# Reading a minibinder interface on the molybdate-binding domain of ModE

The target is the molybdate-binding domain of ModE from Sulfurovum sp.: MTAAITHIDTVDNLTVVRFNVHNDSLTMMSLDLDDTVRVGTVVRLAVKATNIAIGKNIGGSLSYANQLPVSVEKTQNGILLGTVTLKHFDTVLEAVITSDALQRMELHAGETVTALIKASEIYIQEILHG

The starting design is a 65-residue minibinder: SSEEEIRREREENMESLYEFAEENGEEVPEEILELLEKIEDPIDFKAAVLIGKNIVIDMARRRQQ

Co-folded model of the target and the binder:
Amino acid sequence: MTAAITHIDTVDNLTVVRFNVHNDSLTMMSLDLDDTVRVGTVVRLAVKATNIAIGKNIGGSLSYANQLPVSVEKTQNGILLGTVTLKHFDTVLEAVITSDALQRMELHAGETVTALIKASEIYIQEILHG
Amino acid sequence: SSEEEIRREREENMESLYEFAEENGEEVPEEILELLEKIEDPIDFKAAVLIGKNIVIDMARRRQQ
């Protein structure tokens, strides 16, 4: 997922970085941010498939810093696990959840849901340009 | 056929793992290949390949340490 850095907050070596992806904001926390990274730097962000939670009809507040509106493209149900293919504009995200959770959620293709990702679980895979 | 489609999809998922490892400067550990081979359900297999990519990520990030 291609993103531009919009804000960097640093205290000692602890850093909280904010990004724009289209009209959405993402947040990453880091202890070892590359020294070449600045506001305006363009990066490729990534997240492990097992670290994408999916929310639907959420009431109340969630501590997830990243609550990204996504569309469901496809769901596939296995014996123990399921996969959910999600889209944010031209970006494909793959989530792995339990088969039981997938059945319970009753996701349908074309449906808009929330991808939930902790700031500690999103990472810079590649620095593209500055 | 359904069986041919399943085989093709299984091959595509394995190729995606090798490609992902190469992009990250890693080789897929033989132990992971052996574990994946035992999985019969095609969707559990696809999910396990995605989990295998987590291991490749961890290997690549630890090398930088």
């Amino acid at each position: 997922m291609t993103a531009a850095i919009t804000h960097i907050d640093t205290v000692d070596n602890l850093t909280v970085v904010r990004f724009n992806v289209h009209n959405d904001s993402l947040t990453m926390m880091s202890l070892d941010l590359d020294d070449t990274v600045r506001v305006g730097t363009v990066v490729r962000l990534a997240v492990k498939a097992t670290n994408i939670a999916i929310g639907k009809n959420i009431g109340g507040s969630l501590s997830y810093a990243n609550q990204l509106p996504v569309s469901v493209e496809k769901t596939q149900n296995g014996i123990l696990l399921g996969t959910v293919t999600l889209k944010h504009f031209d970006t494909v995200l793959e989530a792995v959840i339990t088969s039981d959770a997938l059945q319970r959620m009753e996701l349908h293709a074309g449906e808009t849901v929330t991808a939930l990702i902790k700031a500690s679980e999103i990472y810079i895979q590649e620095i593209l340009h500055g | 056929s359904s069986e041919e489609e399943i085989r093709r999809e299984r091959e595509e998922n394995m190729e995606s793992l090798y490609e992902f490892a190469e992009e990250n400067g890693e080789e897929v550990p033989e132990e992971i290949l052996e574990l994946l081979e035992k999985i019969e359900d095609p969707i559990d297999f696809k999910a396990a390949v995605l989990i295998g990519k987590n291991i490749v990520i961890d290997m690549a990030r630890r090398r930088q340490q």

Nothing here has been made or tested in a laboratory, so all structures and effects on binding are predictions.

## The site

The binder meets the target mainly through its third helix. Near the start of that helix, binder Asp41, Ile43 and Asp44 lie against the target's loop at Gly78 to Leu80. In the middle, binder Lys46, Ala47 and Leu50 cover strands carrying target Leu81, Thr83, Glu94 and Val96. Farther along, binder Asn54, Ile57 and Asp58 gather around target Lys48, with Thr50 and Tyr123 nearby.

Each candidate is made from the running best, initially the starting design, and compared with it.

## Glutamate in place of Asp41, tyrosine in place of Lys46

Against the running best, this pair is predicted to leave a poorer binder. Glu41 still rests on target Ile79. Tyr46 keeps the contact with target Thr83 and escapes the like charge of Lys74, but it loses the hydrogen bond to Gln76 and trades the salt bridge to Glu94 for a hydrogen bond. The lost charge pair is a plausible cost, though either substitution could be responsible.

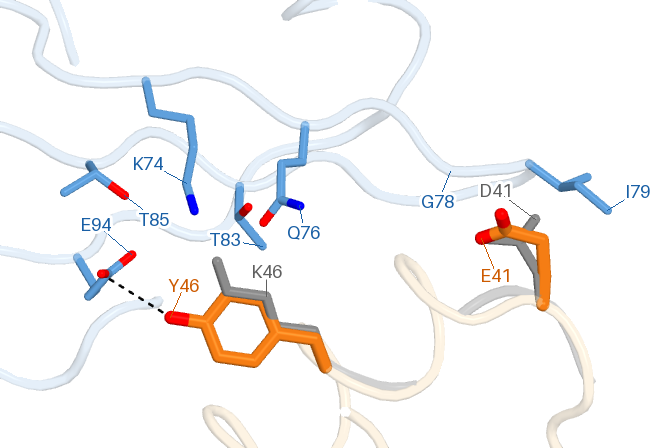
Tyrosine in place of Lys46 and glutamate in place of Asp41 near target Lys74, Ile79 and Glu94, with old side chains gray, new ones orange and target residues blue. Dashes in these pictures mark polar contacts in a single prediction; the text goes by what most predictions agree on, which may be fewer bonds.

## Tryptophan in place of Asp44, histidine in place of Arg61

When these substitutions are modeled, the complex is greatly destabilized, and no reliable pose emerges. Binder Arg61 only grazes target Tyr123, whereas Asp44 hydrogen-bonds to the backbone of target Ile79, Leu80 and Leu81. A compact carboxylate suits such a run of backbone NH groups. A bulky indole cannot accept those bonds, making tryptophan the likelier cause.

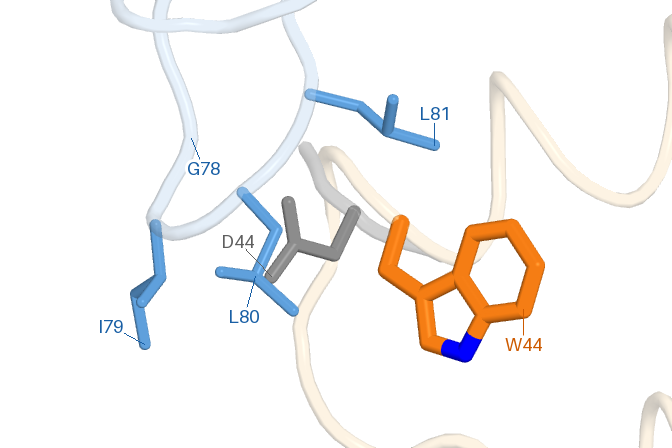
Tryptophan in place of Asp44, beside target Gly78, Ile79, Leu80 and Leu81.

## Asparagine in place of both Glu9 and Asp58

This pair is a large predicted loss for binding, with no dependable placement on the target. Binder Glu9 has no lasting target contact in the running best, but Asp58 forms a salt bridge with target Lys48. Asparagine keeps aspartate's shape without its charge, so that bridge may matter, although its removal is not tested alone.

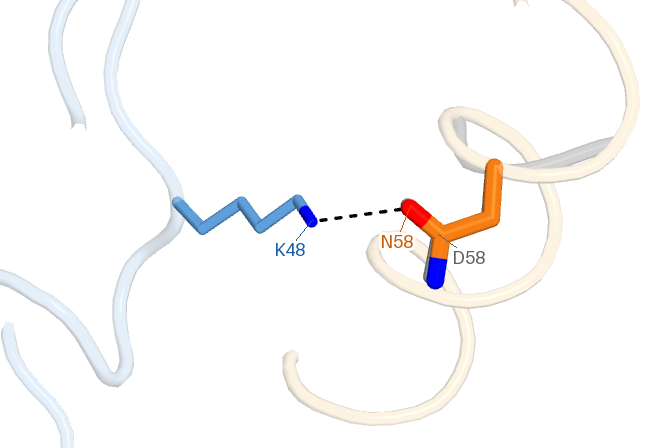
Asparagine in place of Asp58, with target Lys48.

## Arginine in place of Glu15

With this substitution, the binder is expected to hold the target about as well as the running best does. Neither side chain makes a steady target contact from this position on the first helix, which probably explains why a charge reversal passes unnoticed. The running best stays.

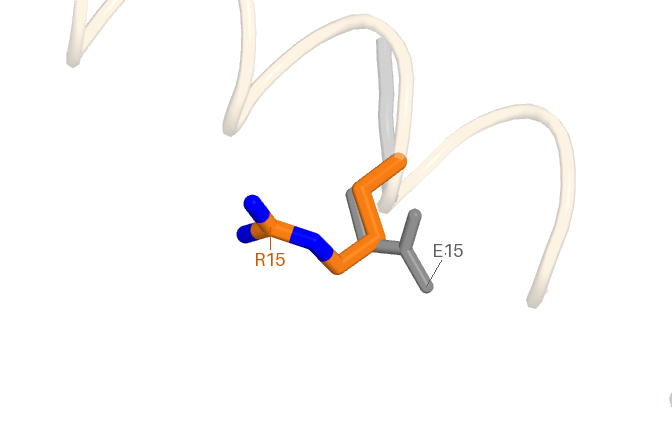
Arginine in place of Glu15, with no target residue close enough to be drawn.

## Tryptophan in place of both Asn54 and Arg61

Where these substitutions are made, predicted affinity falls steeply, and the model finds no convincing pose. Binder Asn54 lies against target Lys48 and hydrogen-bonds to Thr50. A large ring may not fit that polar niche, though the second tryptophan, replacing a residue at the rim by target Tyr123, could contribute.

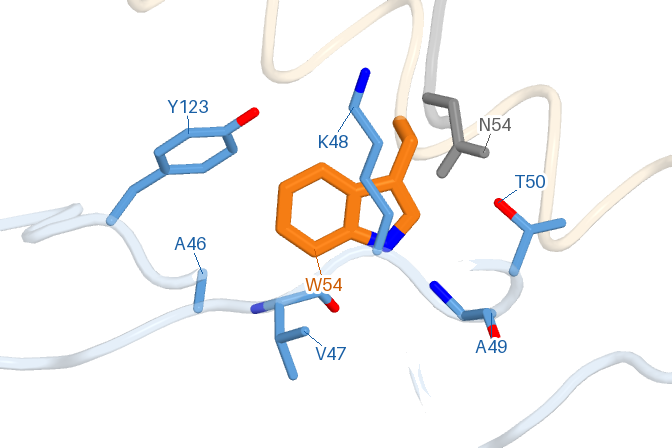
Tryptophan in place of Asn54, among target Lys48, Ala49, Thr50 and Tyr123.

## Isoleucine in place of Leu50, aspartate in place of Asn54

Were the binder to take on this pair, the expected result would be little change in binding. Ile50 covers target Glu94 and Val96 as leucine does. Asp54 stays against target Lys48 and hydrogen-bonds to the backbone of Ala49 instead of to Thr50. Elsewhere, binder Asp44 gains contact with target Leu80, while binder Lys46 leaves Thr83 and Ile57 leaves Lys48. Gains and losses may cancel, and neither substitution is kept.

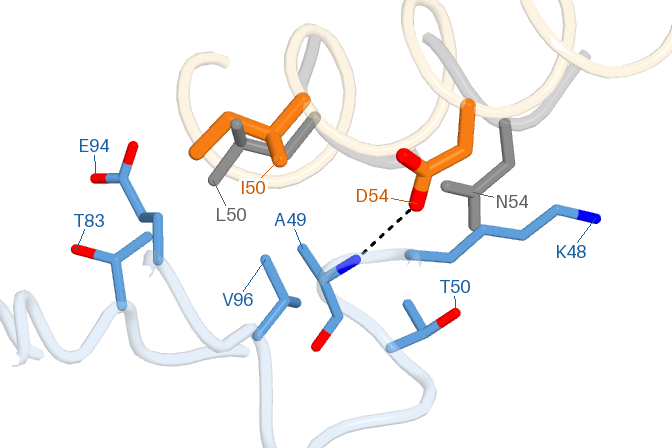
Isoleucine in place of Leu50 and aspartate in place of Asn54, with target Lys48, Ala49, Thr50, Glu94 and Val96.

## Leucine in place of Asp41

This substitution is predicted to leave a far poorer binder, with no reliable pose. Asp41 merely rests on target Ile79, which might seem to invite a hydrophobic partner, so the contacts do not explain the result. Aspartate just ahead of a helix often caps it, and Asp41 may organize the start of the third helix in this way.

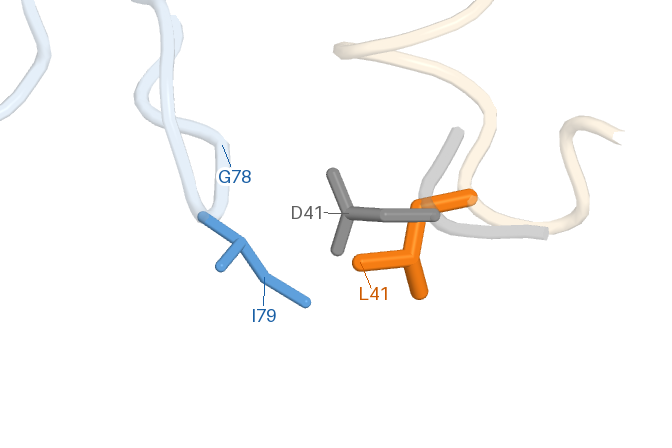
Leucine in place of Asp41, beside target Gly78 and Ile79.

## Serine in place of Ala47, aspartate in place of Asn54

The modeled complex is destabilized by this pair. Asp54 hydrogen-bonds to target Thr50 and to the backbone of Ala49 and Thr50, which looks favorable. Ser47 keeps alanine's contacts with target Leu81 and Val96, but brings a hydroxyl against these hydrocarbon side chains. Since the earlier Asp54 candidate held level, serine is the likelier liability.

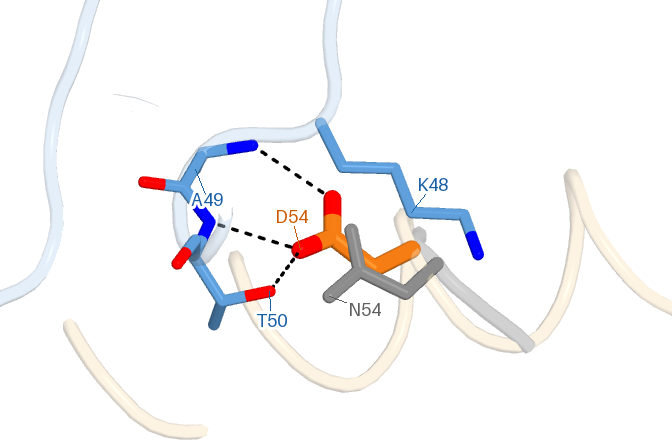
Aspartate in place of Asn54, with target Lys48, Ala49 and Thr50.

## Tyrosine in place of Ile57

This substitution is a computed loss for binding. Binder Ile57 touches both target Lys48 and Tyr123, while tyrosine retains only Tyr123. The long aromatic side chain seems to suit the space between them less well than a compact, branched one.

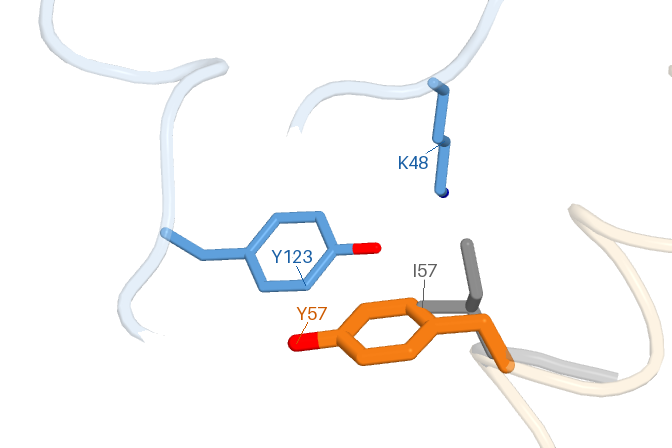
Tyrosine in place of Ile57, with target Lys48 and Tyr123.

## Glycine in place of Ile43

With glycine here, the binder is predicted to grip the target more tightly. Ile43 lies against target Gln76, Asn77 and Gly78, which glycine hardly reaches, and binder Lys46 loses its hydrogen bond to Gln76. Yet new contacts appear: binder Glu9 hydrogen-bonds to target Gln76, binder Asn24 hydrogen-bonds to target Gln125, and binder Leu50 meets target Thr83. Removing the side chain may let the whole binder settle more favorably. This candidate becomes the running best.

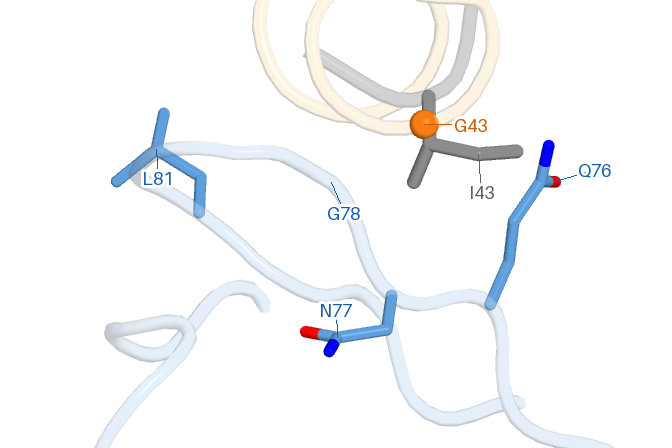
Glycine in place of Ile43, facing target Gln76, Asn77 and Gly78.

## Proline in place of Asp41, glutamate in place of Asp44

Predicted affinity drops sharply with this pair. Pro41 still touches target Ile79, and Glu44 still bonds to the backbone of Ile79 to Leu81, though it now lies against Leu80 instead of Gly78 and Ile79. Binder Glu9 gains a salt bridge with target Lys74, while binder Arg61 leaves Tyr123. These shifts hardly account for so large a drop. Glutamate's extra length may displace the helix, or proline may remove its cap.

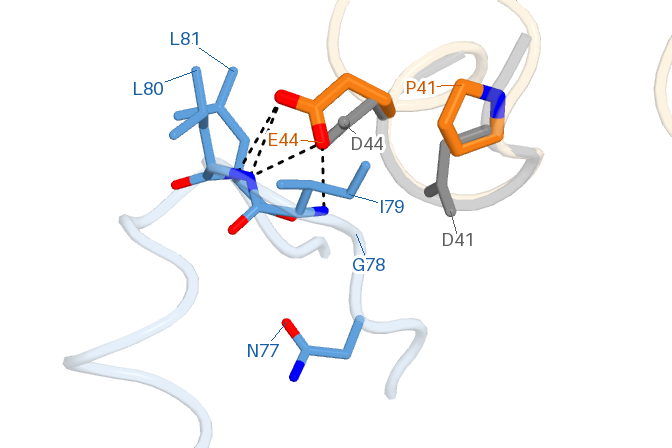
Glutamate in place of Asp44 and proline in place of Asp41, along the target's Asn77 to Leu81.

## Arginine in place of Glu9, valine in place of Ile57

Were the binder to adopt these substitutions, the predicted result would be a loss of binding. Val57 keeps isoleucine's contacts with target Lys48 and Tyr123. Arg9, however, makes no steady contact, forfeiting glutamate's hydrogen bond to target Gln76. That points toward position 9, without clearing the smaller valine.

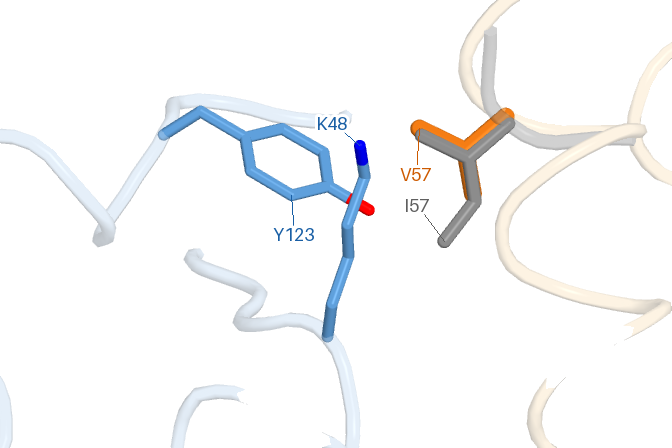
Valine in place of Ile57, with target Lys48 and Tyr123.

## Asparagine in place of both Gly43 and Asp44

Against the running best, this pair is expected to make a much poorer binder, and no trustworthy pose is found. Asn43 restores bulk opposite target Gln76 to Gly78. Asn44 removes the charge facing the backbone of target Ile79 to Leu81, and an amide is a weaker acceptor than a carboxylate. Either could disturb this end of the interface.

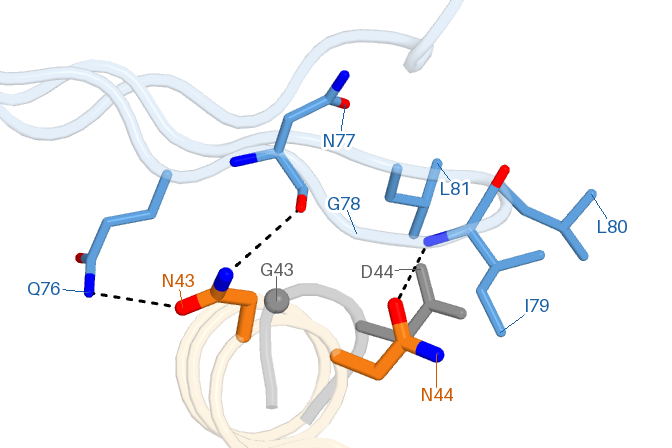
Asparagine in place of both Asp44 and Gly43, along the target's Gln76 to Leu81.

## Asparagine in place of Asp41, leucine in place of Ala47

When this pair is modeled, the complex is severely destabilized and has no well-defined pose. Binder Ala47 fits against target Leu81 and Val96, where leucine offers suitable chemistry but probably too much volume. The asparagine also removes Asp41 from beside target Ile79, a position already shown to be sensitive, so the cause remains open.

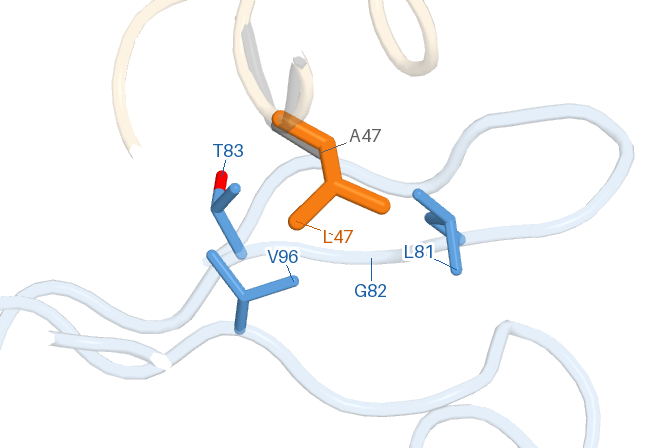
Leucine in place of Ala47, laid onto the earlier design's pose beside target Leu81, Thr83 and Val96.

## Glutamine in place of Gly43, glutamate in place of Arg61

These substitutions are a heavy predicted loss for binding, again without a dependable pose. Glutamine refills the space by target Gln76 to Gly78, and glutamate replaces a residue that now rests on target Tyr123. Crowding at position 43 is plausible, but the starting design binds in the model with isoleucine there, so the charge reversal may matter too.

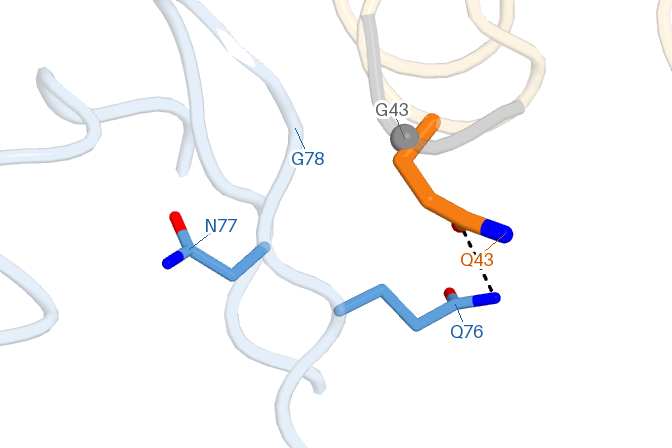
Glutamine in place of Gly43, facing target Gln76, Asn77 and Gly78.

## Aspartate in place of Asn54, alanine in place of Gln64

With this pair, the binder is computed to hold the target more tightly. Asp54 keeps asparagine's contact with target Lys48 and its hydrogen bond to Thr50. It also meets Ala49, which binder Leu50 no longer touches, and bonds to the backbone of Ala49 and Thr50. A carboxylate should suit these NH groups at the start of a target helix.

Binder position 64 has no steady target contact before or after, so the contacts point to Asp54. However, the earlier Asp54 candidates, which had other partners and lacked Gly43, did not improve, and no candidate isolates it. Both substitutions enter the running best.

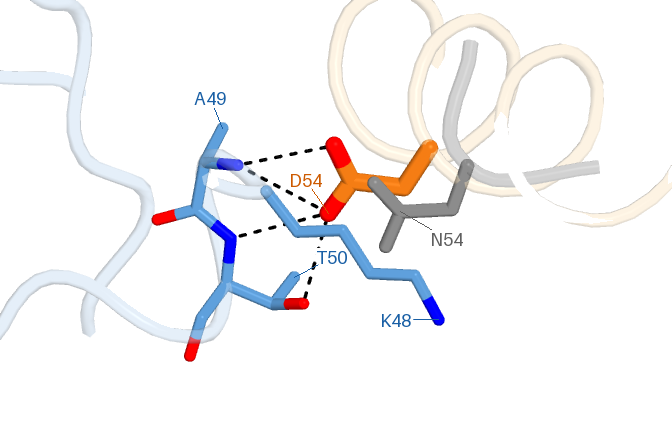
Aspartate in place of Asn54, beside target Lys48, Ala49 and Thr50.

## Arginine in place of Glu4, threonine in place of Ile57

Where these substitutions are made, predicted affinity is roughly preserved. Binder position 4 has no lasting target contact with either residue. Thr57, branched like isoleucine, still touches target Lys48 and Tyr123, suggesting that shape matters more here than hydrophobicity. The running best stays.

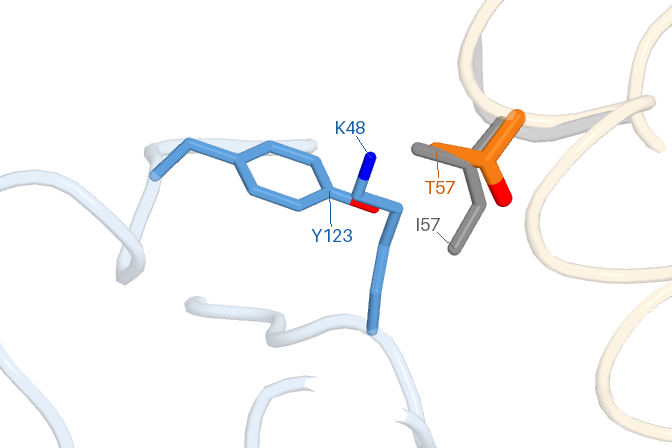
Threonine in place of Ile57, with target Lys48 and Tyr123.

## The final design

The best design overall carries glycine in place of Ile43, aspartate in place of Asn54 and alanine in place of Gln64: SSEEEIRREREENMESLYEFAEENGEEVPEEILELLEKIEDPGDFKAAVLIGKDIVIDMARRRAQ

It is predicted to bind far better than the starting design, and its interface is modeled with confidence.

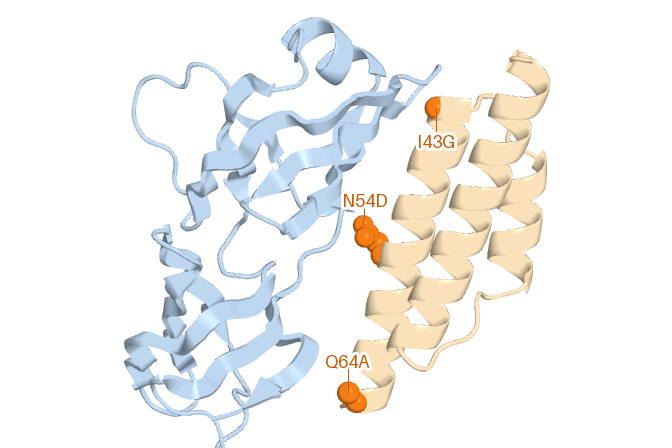
The whole final complex, with the target pale blue, the binder pale orange and the side chains that differ from the start as orange spheres.

## What this target wants from a binder

The predictions favor a helix held by short acidic side chains at two places. Binder Asp44 meets the backbone of target Ile79 to Leu81, and Asp54 meets that of Ala49 and Thr50, with Asp58 pairing with target Lys48 close by. Asp41 is also worth keeping, perhaps as a helix cap.

Between these anchors, the predictions favor glycine at binder position 43, a small nonpolar residue at 47 against target Leu81 and Val96, and leucine or perhaps isoleucine at 50. Binder Lys46 supplies a positive partner for target Glu94. At the edges, a compact branched residue suits position 57, Arg61 rests on target Tyr123, and binder Glu9 and Asn24 hydrogen-bond to target Gln76 and Gln125.

The models argue against leucine at 41 and tyrosine at 57. Less certainly, because the evidence comes from paired substitutions, they discourage bulk at 44, 47 and 54, a hydroxyl at 47, and removing the charge at 44, 46 or 58.